# Tuning a nanobody against a sensory transduction regulator

The surface this nanobody covers lies on a sensory transduction regulator from Oscillospiraceae, and consists mainly of a helix and the loops beside it. The helix presents a mixture of charged, polar and aliphatic side chains, while one neighbouring loop carries a pair of phenylalanines.

Target sequence: MLSSTRQFTDAMDNKGIKYEYKGTTDSGKDVVVLRYTCENISTLTLQFFFDEDCKSVAIRMFDLVKFPESKLPTMLAAINQQNARFRFVKFVIDTNDHTVQAEADVAFRSHDVGDICLEYVSRCINICDDAYPELMKALWG

Starting nanobody: QVQLVESGGGLVQVGGSLRLSCVVSGSIDSINIMGWYRQAPGKRREMVADIYSDDSTDYAGSVKGRFTISRDNAKKTSYLQMNNVKPEDTGVYYCRLLMLTPYWGQGTQVTVSS

In silico complex, binder last:
């Protein structure tokens, strides 16, 4: 377990937050997964990919919305609208499987990796759940 | 036990101003998000404004430039300054505190009259 990962798991343990440590990828990244039931999203999965150098983490929320290929231009416009609305967390389309995902990338400069990551758990939950109704409205309405 | 109490709602004329307050009792984590949500009859509760622990803010597009969220950490209070109100701003306004789980107030009615 990388030192940055341990700081995050220690911070979550201290607050009684449930998570799953998935171990290390072939590229040497540590993976931590959290799941939340939100107001609008029934289950939001947050995946933290800690870089081997302990200087950054990639946070990914895959498969927020799945849409038919014919809706690609509509969904591009919709995510651009949400990206103009929010700081810190951005929406991206995976053109291979026609899904919307959310992404955050955080750099570390101090011993506060745990607190920074906990802050981003809250930001990711908040922004994804606030954007989700508008993404679904664009898809179906 | 965390409790949130809204105040400052009421009747306001189109183009007028109103200030909502939310006082939190109980323990607050230093990492939190305070926010204001609103619900019109027959509609979903929607985000109006959020303020993060570093005092950065996000607004719904329909209120950006007209409403301002702020907080006073010493008083455990958030504020929503509503300026240039429109009929579509009518609804029940809820304050929310997010500390990895949400805590909600009971709501305060805002009615915009012509």
């Amino acid at each position: 377990m990388l030192s940055s990962t341990r700081q995050f798991t220690d911070a979550m343990d201290n607050k009684g937050i449930k998570y799953e440590y998935k171990g290390t990828t072939d590229s040497g990244k540590d993976v931590v997964v959290l799941r939340y039931t939100c107001e609008n999203i029934s289950t939001l999965t947050l995946q933290f990919f800690f870089d081997e150098d302990c200087k950054s983490v990639a946070i990914r929320m895959f498969d927020l919305v799945k849409f038919p290929e014919s809706k690609l231009p509509t969904m591009l416009a919709a995510i651009n609208q949400q990206n103009a609305r929010f700081r810190f967390v951005k929406f991206v389309i995976d053109t291979n499987d026609h899904t919307v995902q959310a992404e955050a990338d955080v750099a570390f400069r101090s011993h506060d990796v745990g607190d920074i990551c906990l802050e981003y758990v809250s930001r990711c939950i908040n922004i994804c759940d606030d954007a989700y109704p508008e993404l679904m409205k664009a898809l179906w309405g | 036990q965390v409790q949130l109490v809204e105040s400052g709602g009421g009747l306001v004329q189109v183009g007028g101003s109103l200030r909502l307050s939310c006082v939190v009792s109980g323990s607050i984590d230093s990492i939190n998000i305070m926010g204001w949500y609103r619900q019109a009859p027959g509609k979903r509760r929607e985000m109006v404004a959020d303020i993060y622990s570093d005092d950065s803010t996000d607004y719904a597009g329909s209120v950006k430039g007209r409403f301002t969220i702020s907080r006073d950490n010493a008083k455990k209070t958030s504020y929503l300054q509503m300026n240039n109100v429109k009929p579509e701003d009518t609804g029940v306004y809820y304050c929310r505190l997010l500390m990895l789980t949400p805590y909600w107030g009971q709501g305060t009615q805002v009615t915009v009259s012509s």

All structures and outcomes here come from computation, and none from measurement. Residues are numbered sequentially along each chain, without an antibody numbering scheme. Each candidate is made from the baseline, the best design so far, and compared with it. Mutations always refer to the binder.

## Candidate 1: D54L/Y59F

In CDR2, D54 forms a salt bridge with target R123, and Y59 only grazes target R85. D54L/Y59F may render the binder less potent than the baseline, according to the prediction. No reliable binding geometry emerges, and the pair is dropped. Leucine cannot pair with arginine as a carboxylate does, which is a plausible cause, although the loss of the tyrosine hydroxyl may also contribute.

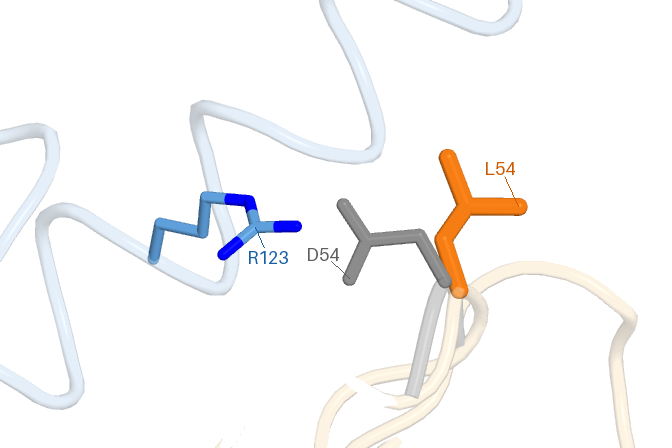
D54L near target R123, with the variant laid onto the earlier pose; close-ups show the old side chain in gray, the new one in orange and target residues in blue. Each close-up shows one of several predicted models, with close polar atoms joined by dashes; the text goes by what most predictions agree on, which may be fewer bonds.

## Candidate 2: L98R

L98, in CDR3, lightly brushes S122 and N126 on the target helix. With L98R, the predicted association seems to deteriorate. The binder cannot be placed with confidence, so leucine stays. A long, charged side chain may be hard to accommodate this close to the helix without a suitable partner.

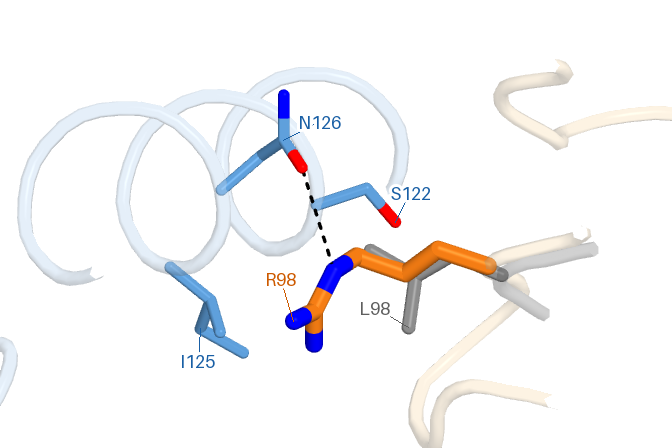
L98R with target S122, I125 and N126.

## Candidate 3: S56D/D58S

These CDR2 residues face the target's aromatic loop, S56 lying against F88 and D58 against F86. Under S56D/D58S, the interface is predicted to become stronger, and this candidate becomes the baseline.

D56 packs against target R87 and forms a salt bridge with it. S58 keeps the contact with target F86, although binder M47 loses its own. In effect, a negative charge moves from beside an aromatic ring to beside an arginine. Either half of that exchange could account for the gain.

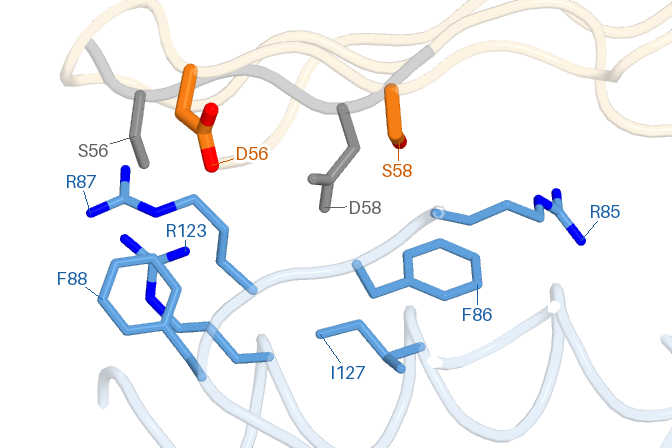
S56D/D58S with target R85 to F88, R123 and I127.

## Candidate 4: I33T

I33, in CDR1, rests on target S122 and N126. I33T seems to diminish the predicted affinity sharply. The model finds no convincing arrangement of the complex, and the mutation is rejected. Threonine keeps the branched shape of isoleucine but is smaller and more polar, so it probably covers the helix less well.

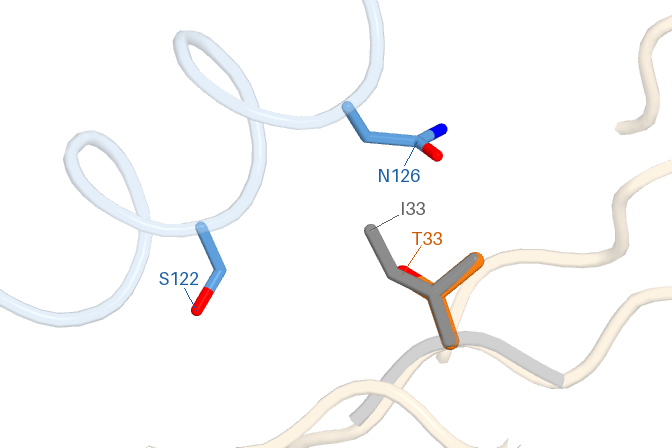
I33T near target S122 and N126, with the variant laid onto the earlier pose.

## Candidate 5: D50T

D50, in CDR2, makes a hydrogen bond to target N126 but also sits near the like charge of target D130. The D50T variant is predicted to be a much worse binder. Its position on the target is uncertain, and aspartate is retained. Any relief of repulsion apparently fails to make up for what aspartate provides in this setting, possibly its hydrogen bond.

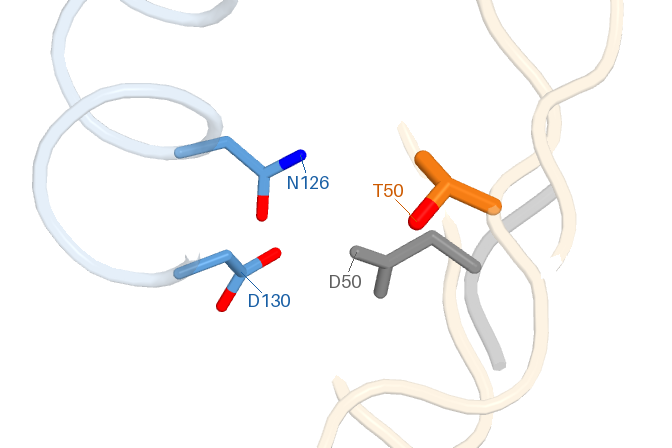
D50T with target N126 and D130.

## Candidate 6: L100I

L100, in CDR3, lies against the hydrophobic target residues I17 and V121. In the L100I variant, interaction with the target is expected to be favoured, and the mutation is carried forward.

I100 keeps both contacts, extends to target Y36 and L118, and makes a backbone hydrogen bond to target S122. Because leucine and isoleucine are isomers, the benefit probably comes from shape. Branching closer to the backbone may fit this patch better and seat the loop against the helix.

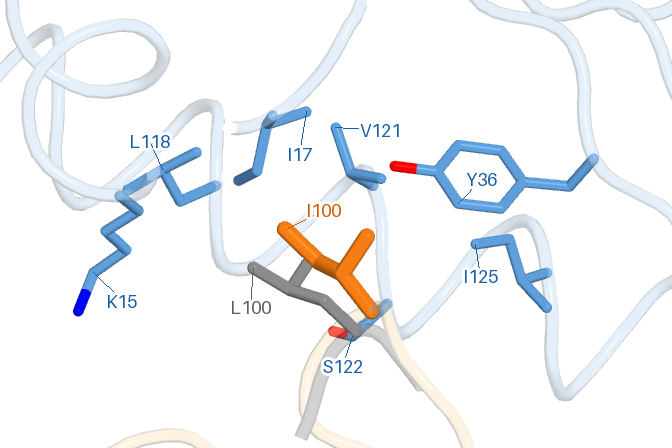
L100I with target K15, I17, Y36, L118, V121, S122 and I125.

## Candidate 7: R96T

R96, in CDR3, donates a hydrogen bond to target N126. R96T may render the binder far less potent in the model. No dependable pose results, and the baseline stands. Threonine lacks both the reach and the positive charge of arginine. Either could matter, particularly with binder D50 and target D130 bringing negative charge to this region.

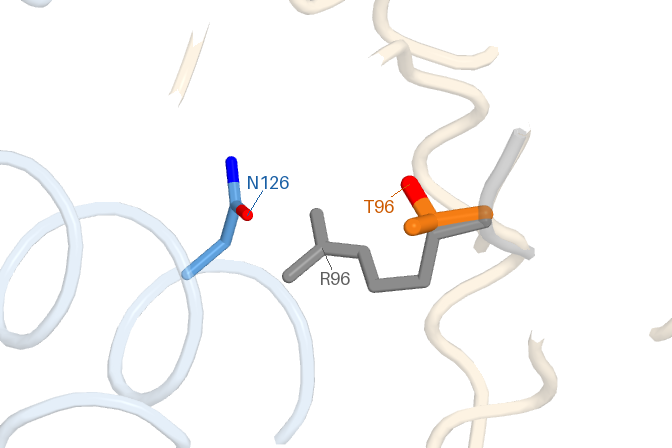
R96T near target N126, with the variant laid onto the earlier pose.

## Candidate 8: D56Y

In the current baseline, D56 packs against target R87, though the earlier salt bridge is no longer evident. With D56Y, the computed association seems to improve, and tyrosine joins the baseline.

Y56 contacts the same arginine. An aromatic ring offers a broad face to both the aliphatic stem and the guanidinium group, which may explain the gain. A negative charge is evidently not required here.

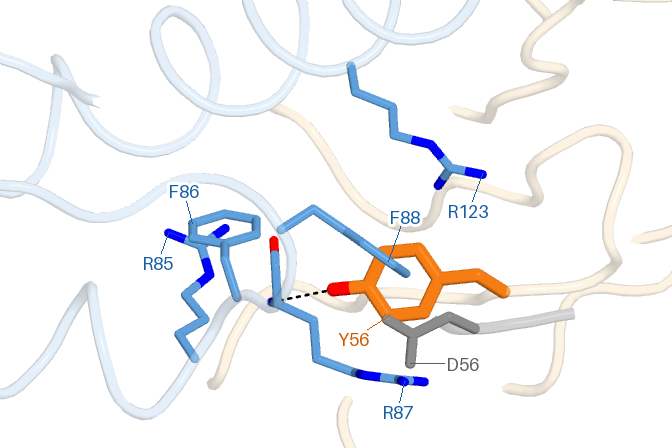
D56Y with target R85 to F88 and R123.

## Candidate 9: Y56L/L98V

Y56 in CDR2 leans on target R87, while L98 in CDR3 now packs against target N126. Under Y56L/L98V, the modelled interface becomes much weaker. The complex has no well-defined geometry, and both mutations are discarded. One removes an aromatic face and the other shortens a side chain at the helix, so lost packing at either site could be responsible.

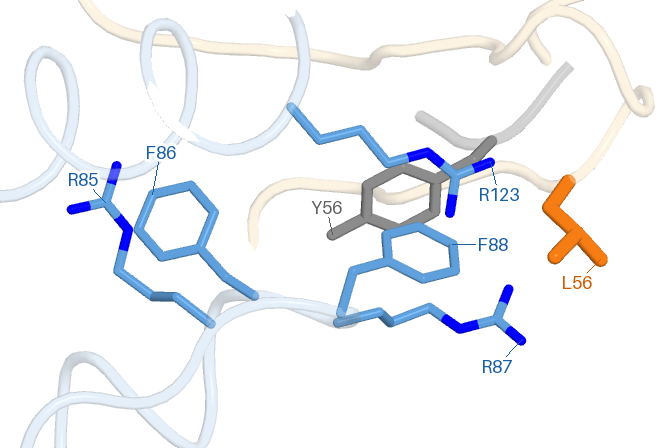
Y56L with target R85 to F88 and R123.

## Candidate 10: D50M/P102V

D50 still bonds to target N126 near target D130, whereas P102, in CDR3, has no persistent contact with the target. D50M/P102V seems to reduce the expected affinity greatly. The binder settles into no trustworthy pose, and the pair is set aside. Methionine gives up the carboxylate and valine frees a backbone that proline restrained, but their effects cannot be separated.

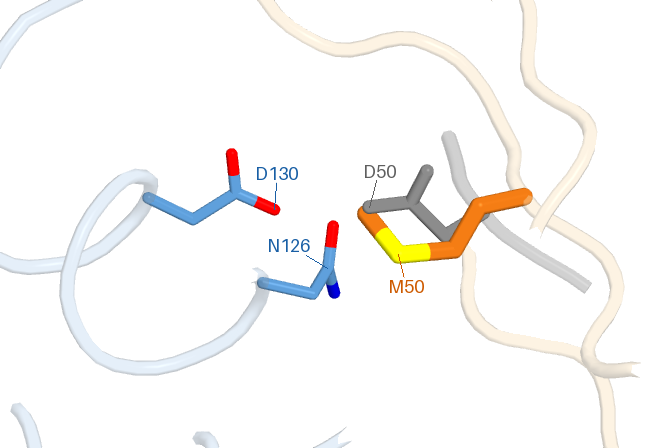
D50M with target N126 and D130.

## Candidate 11: I33T

I33T is now tested on a baseline that has acquired Y56 and I100, with I33 still resting on target S122 and N126. The prediction is a much worse binder. Once again the placement is unreliable, and isoleucine stays. The gains elsewhere apparently do not offset a smaller, more polar side chain at this position.

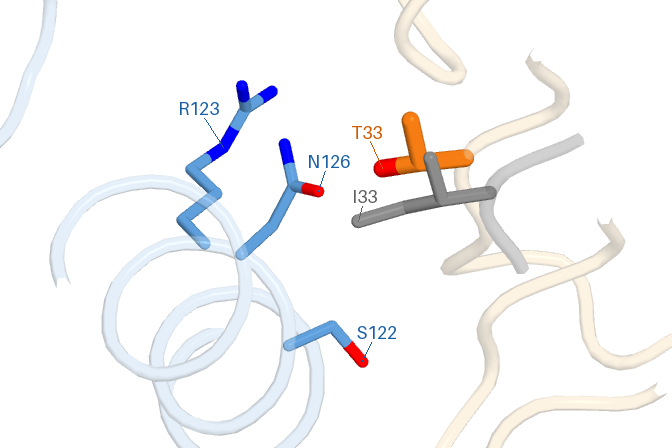
I33T with target S122, R123 and N126.

## Candidate 12: Y56S

Y56S exchanges the ring that lies against target R87 for the original serine. In this variant, interaction with the target is predicted to be strongly disfavoured, so tyrosine is kept.

S56 touches target F88 instead of R87. Binder Y52 also gains contact with F88, while the salt bridge from framework R45 to target E39 disappears. Both aspartate and tyrosine reach R87 and serine does not, which suggests that engaging this arginine is valuable.

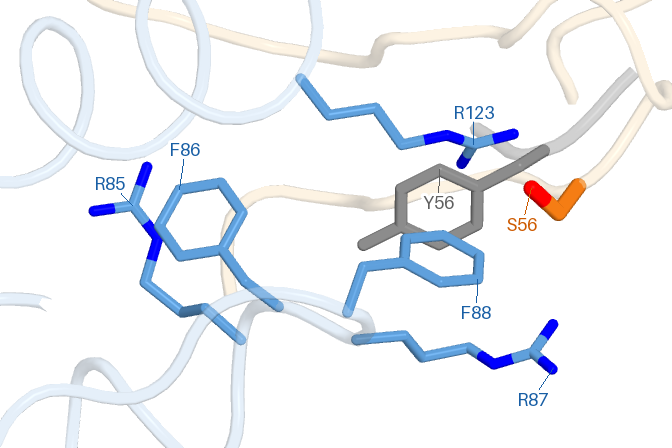
Y56S with target R85 to F88 and R123.

## Candidate 13: I33M/D50V

Both residues meet target N126, I33 by packing that extends to target S122 and D50 by a hydrogen bond near target D130. I33M/D50V may leave the binder about as potent as the baseline, by prediction, and is not adopted.

M33 shifts to target R123, and V50 only skims target D130. Binder Y37 gains packing on D130, and binder Y52 trades packing on target R123 for F88 and I127. Binder D29 loses its salt bridge to target K15, and binder I31 its contact with target E119. These gains and losses may cancel. D50 is therefore replaceable in at least one context, though the contacts do not reveal why this pair is tolerated when D50T is not.

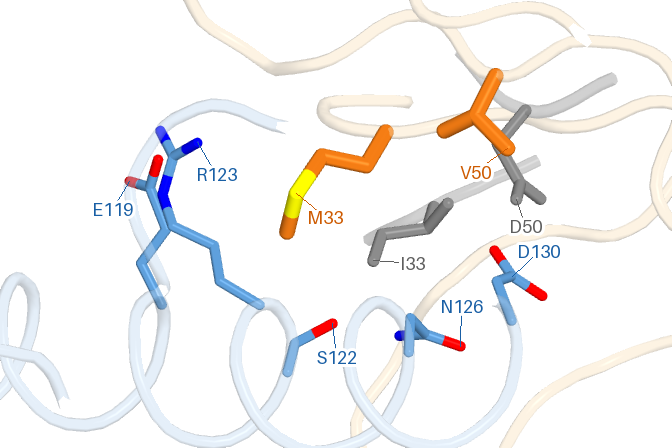
I33M/D50V with target E119, S122, R123, N126 and D130.

## Candidate 14: P102R

P102R places a long, basic side chain at a CDR3 position that has no lasting target contact. With this mutation, the predicted association seems to deteriorate severely. No clear binding mode is found, and proline remains. Lost contacts cannot explain the result; the added bulk, the charge or a change in loop shape might.

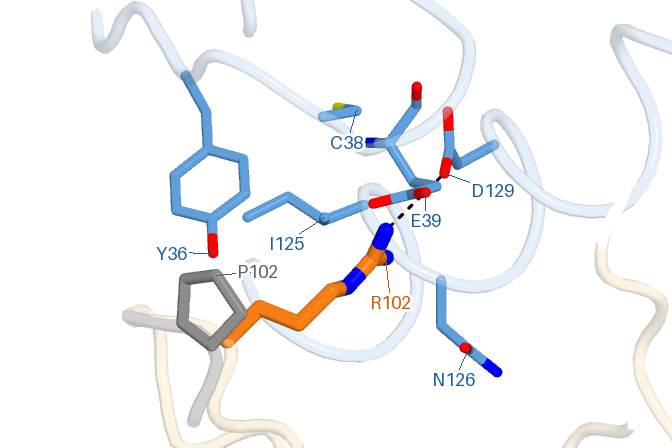
P102R with target Y36, C38, E39, I125, N126 and D129.

## Candidate 15: P102G

P102G replaces the same non-contacting proline with the most flexible residue. Under this mutation, the interface is expected to become much weaker, and the baseline is unchanged.

G102 makes no stable target contact either. Binder S53 gains a hydrogen bond to target E119, while binder R45 loses its salt bridge to target E39. Since glycine and arginine both fare poorly, as does valine alongside D50M, the simplest inference is that proline holds CDR3 in a useful conformation.

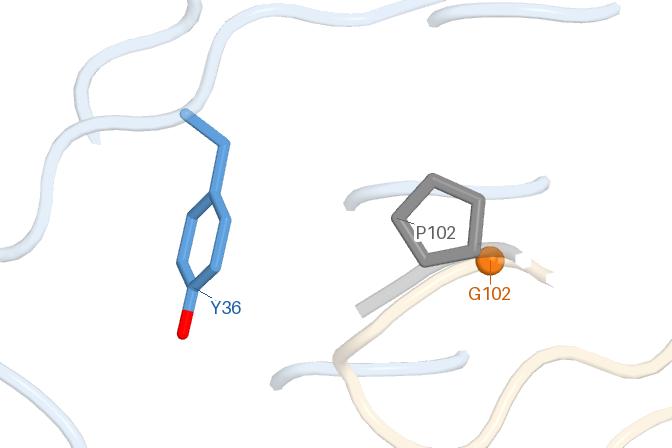
P102G with target Y36.

## Candidate 16: I31F/R96K

I31, in CDR1, packs against target D115 and E119, and R96 in CDR3 bonds to target N126. I31F/R96K seems to enhance the predicted affinity, and both mutations enter the baseline.

F31 lies on target L118 and E119 and makes a backbone hydrogen bond to target S122, while K96 has only marginal contact with N126. Binder I33 adds target R123, and binder Y52 adds target F88 and I127. The larger ring may seat CDR1 better, but neither mutation is tested alone. Unlike threonine, lysine preserves length and charge, which may matter more at position 96 than the hydrogen bond.

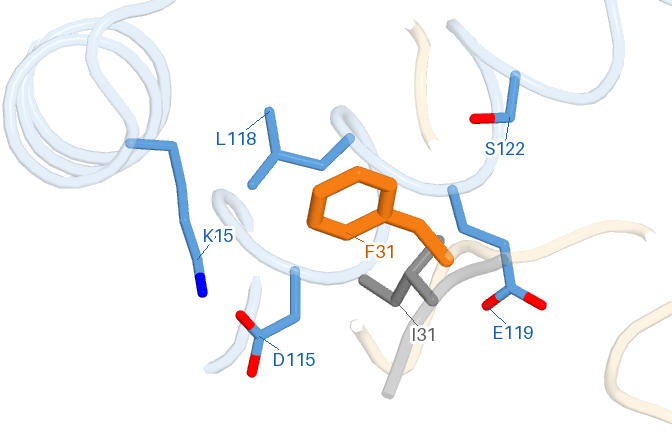
I31F with target K15, D115, L118, E119 and S122.

## Candidate 17: Y52L/S58G

In CDR2, Y52 packs against target F88, R123 and I127 and makes a hydrogen bond to target N126, while S58 touches target F86. The Y52L/S58G variant is computed to be a much worse binder. It cannot be positioned reliably and is rejected. Leucine lacks the ring and hydroxyl that link the target's loop and helix, a likely cost, but glycine may also loosen CDR2.

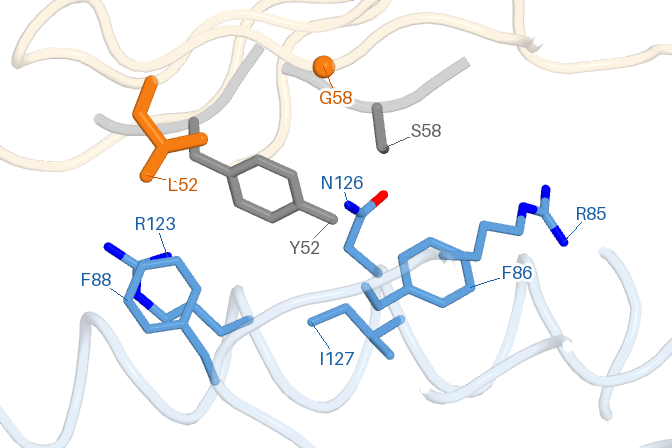
Y52L/S58G with target R85, F86, F88, R123, N126 and I127.

## The resulting design

The best design is candidate 16, which carries I31F/S56Y/D58S/R96K/L100I relative to the start. It is predicted to bind far better than the starting nanobody, with a confidently modelled interface.

Final nanobody: QVQLVESGGGLVQVGGSLRLSCVVSGSIDSFNIMGWYRQAPGKRREMVADIYSDDYTSYAGSVKGRFTISRDNAKKTSYLQMNNVKPEDTGVYYCKLLMITPYWGQGTQVTVSS

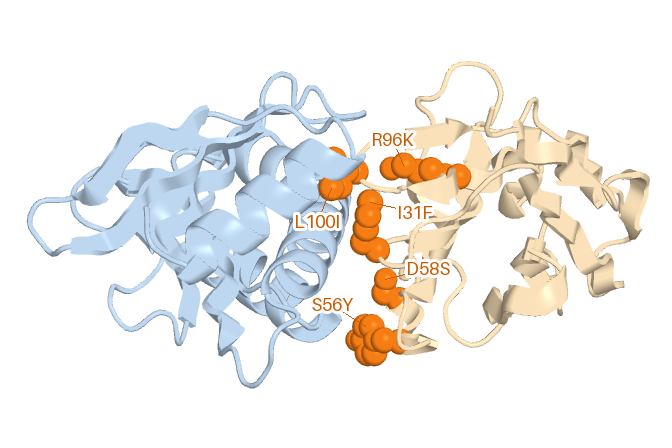
The final complex, with the target in pale blue, the binder in pale orange and the side chains that differ from the start as orange spheres.

## What this target wants from a binder

The predictions favour close packing along the target helix around S122 and N126. Binder F31, I33 and L98 supply sizeable nonpolar side chains there, and isoleucine at 100 suits the patch formed by target I17, Y36 and V121. The backbones of F31 and I100 both bond to target S122.

At the target's aromatic loop, tyrosine is the preferred residue among those tried at binder position 56, where it covers R87 and F88. Binder Y52 links that loop to the helix, and serine at 58 suffices beside target F86. The modelled interface also retains salt bridges from binder D29, R45 and D54 to target K15, E39 and R123 respectively, and a hydrogen bond from binder Y37 to target D130, though none is tested in isolation.

The predictions further favour a long, basic residue at binder position 96 and proline at 102, even though neither makes much direct contact in the final model. They argue against threonine at 33, 50 or 96, serine at 56 and arginine at 98. Aspartate remains the safer choice at 50 despite the nearby like charge, since its only tolerated replacement, valine, comes together with I33M and brings no predicted gain.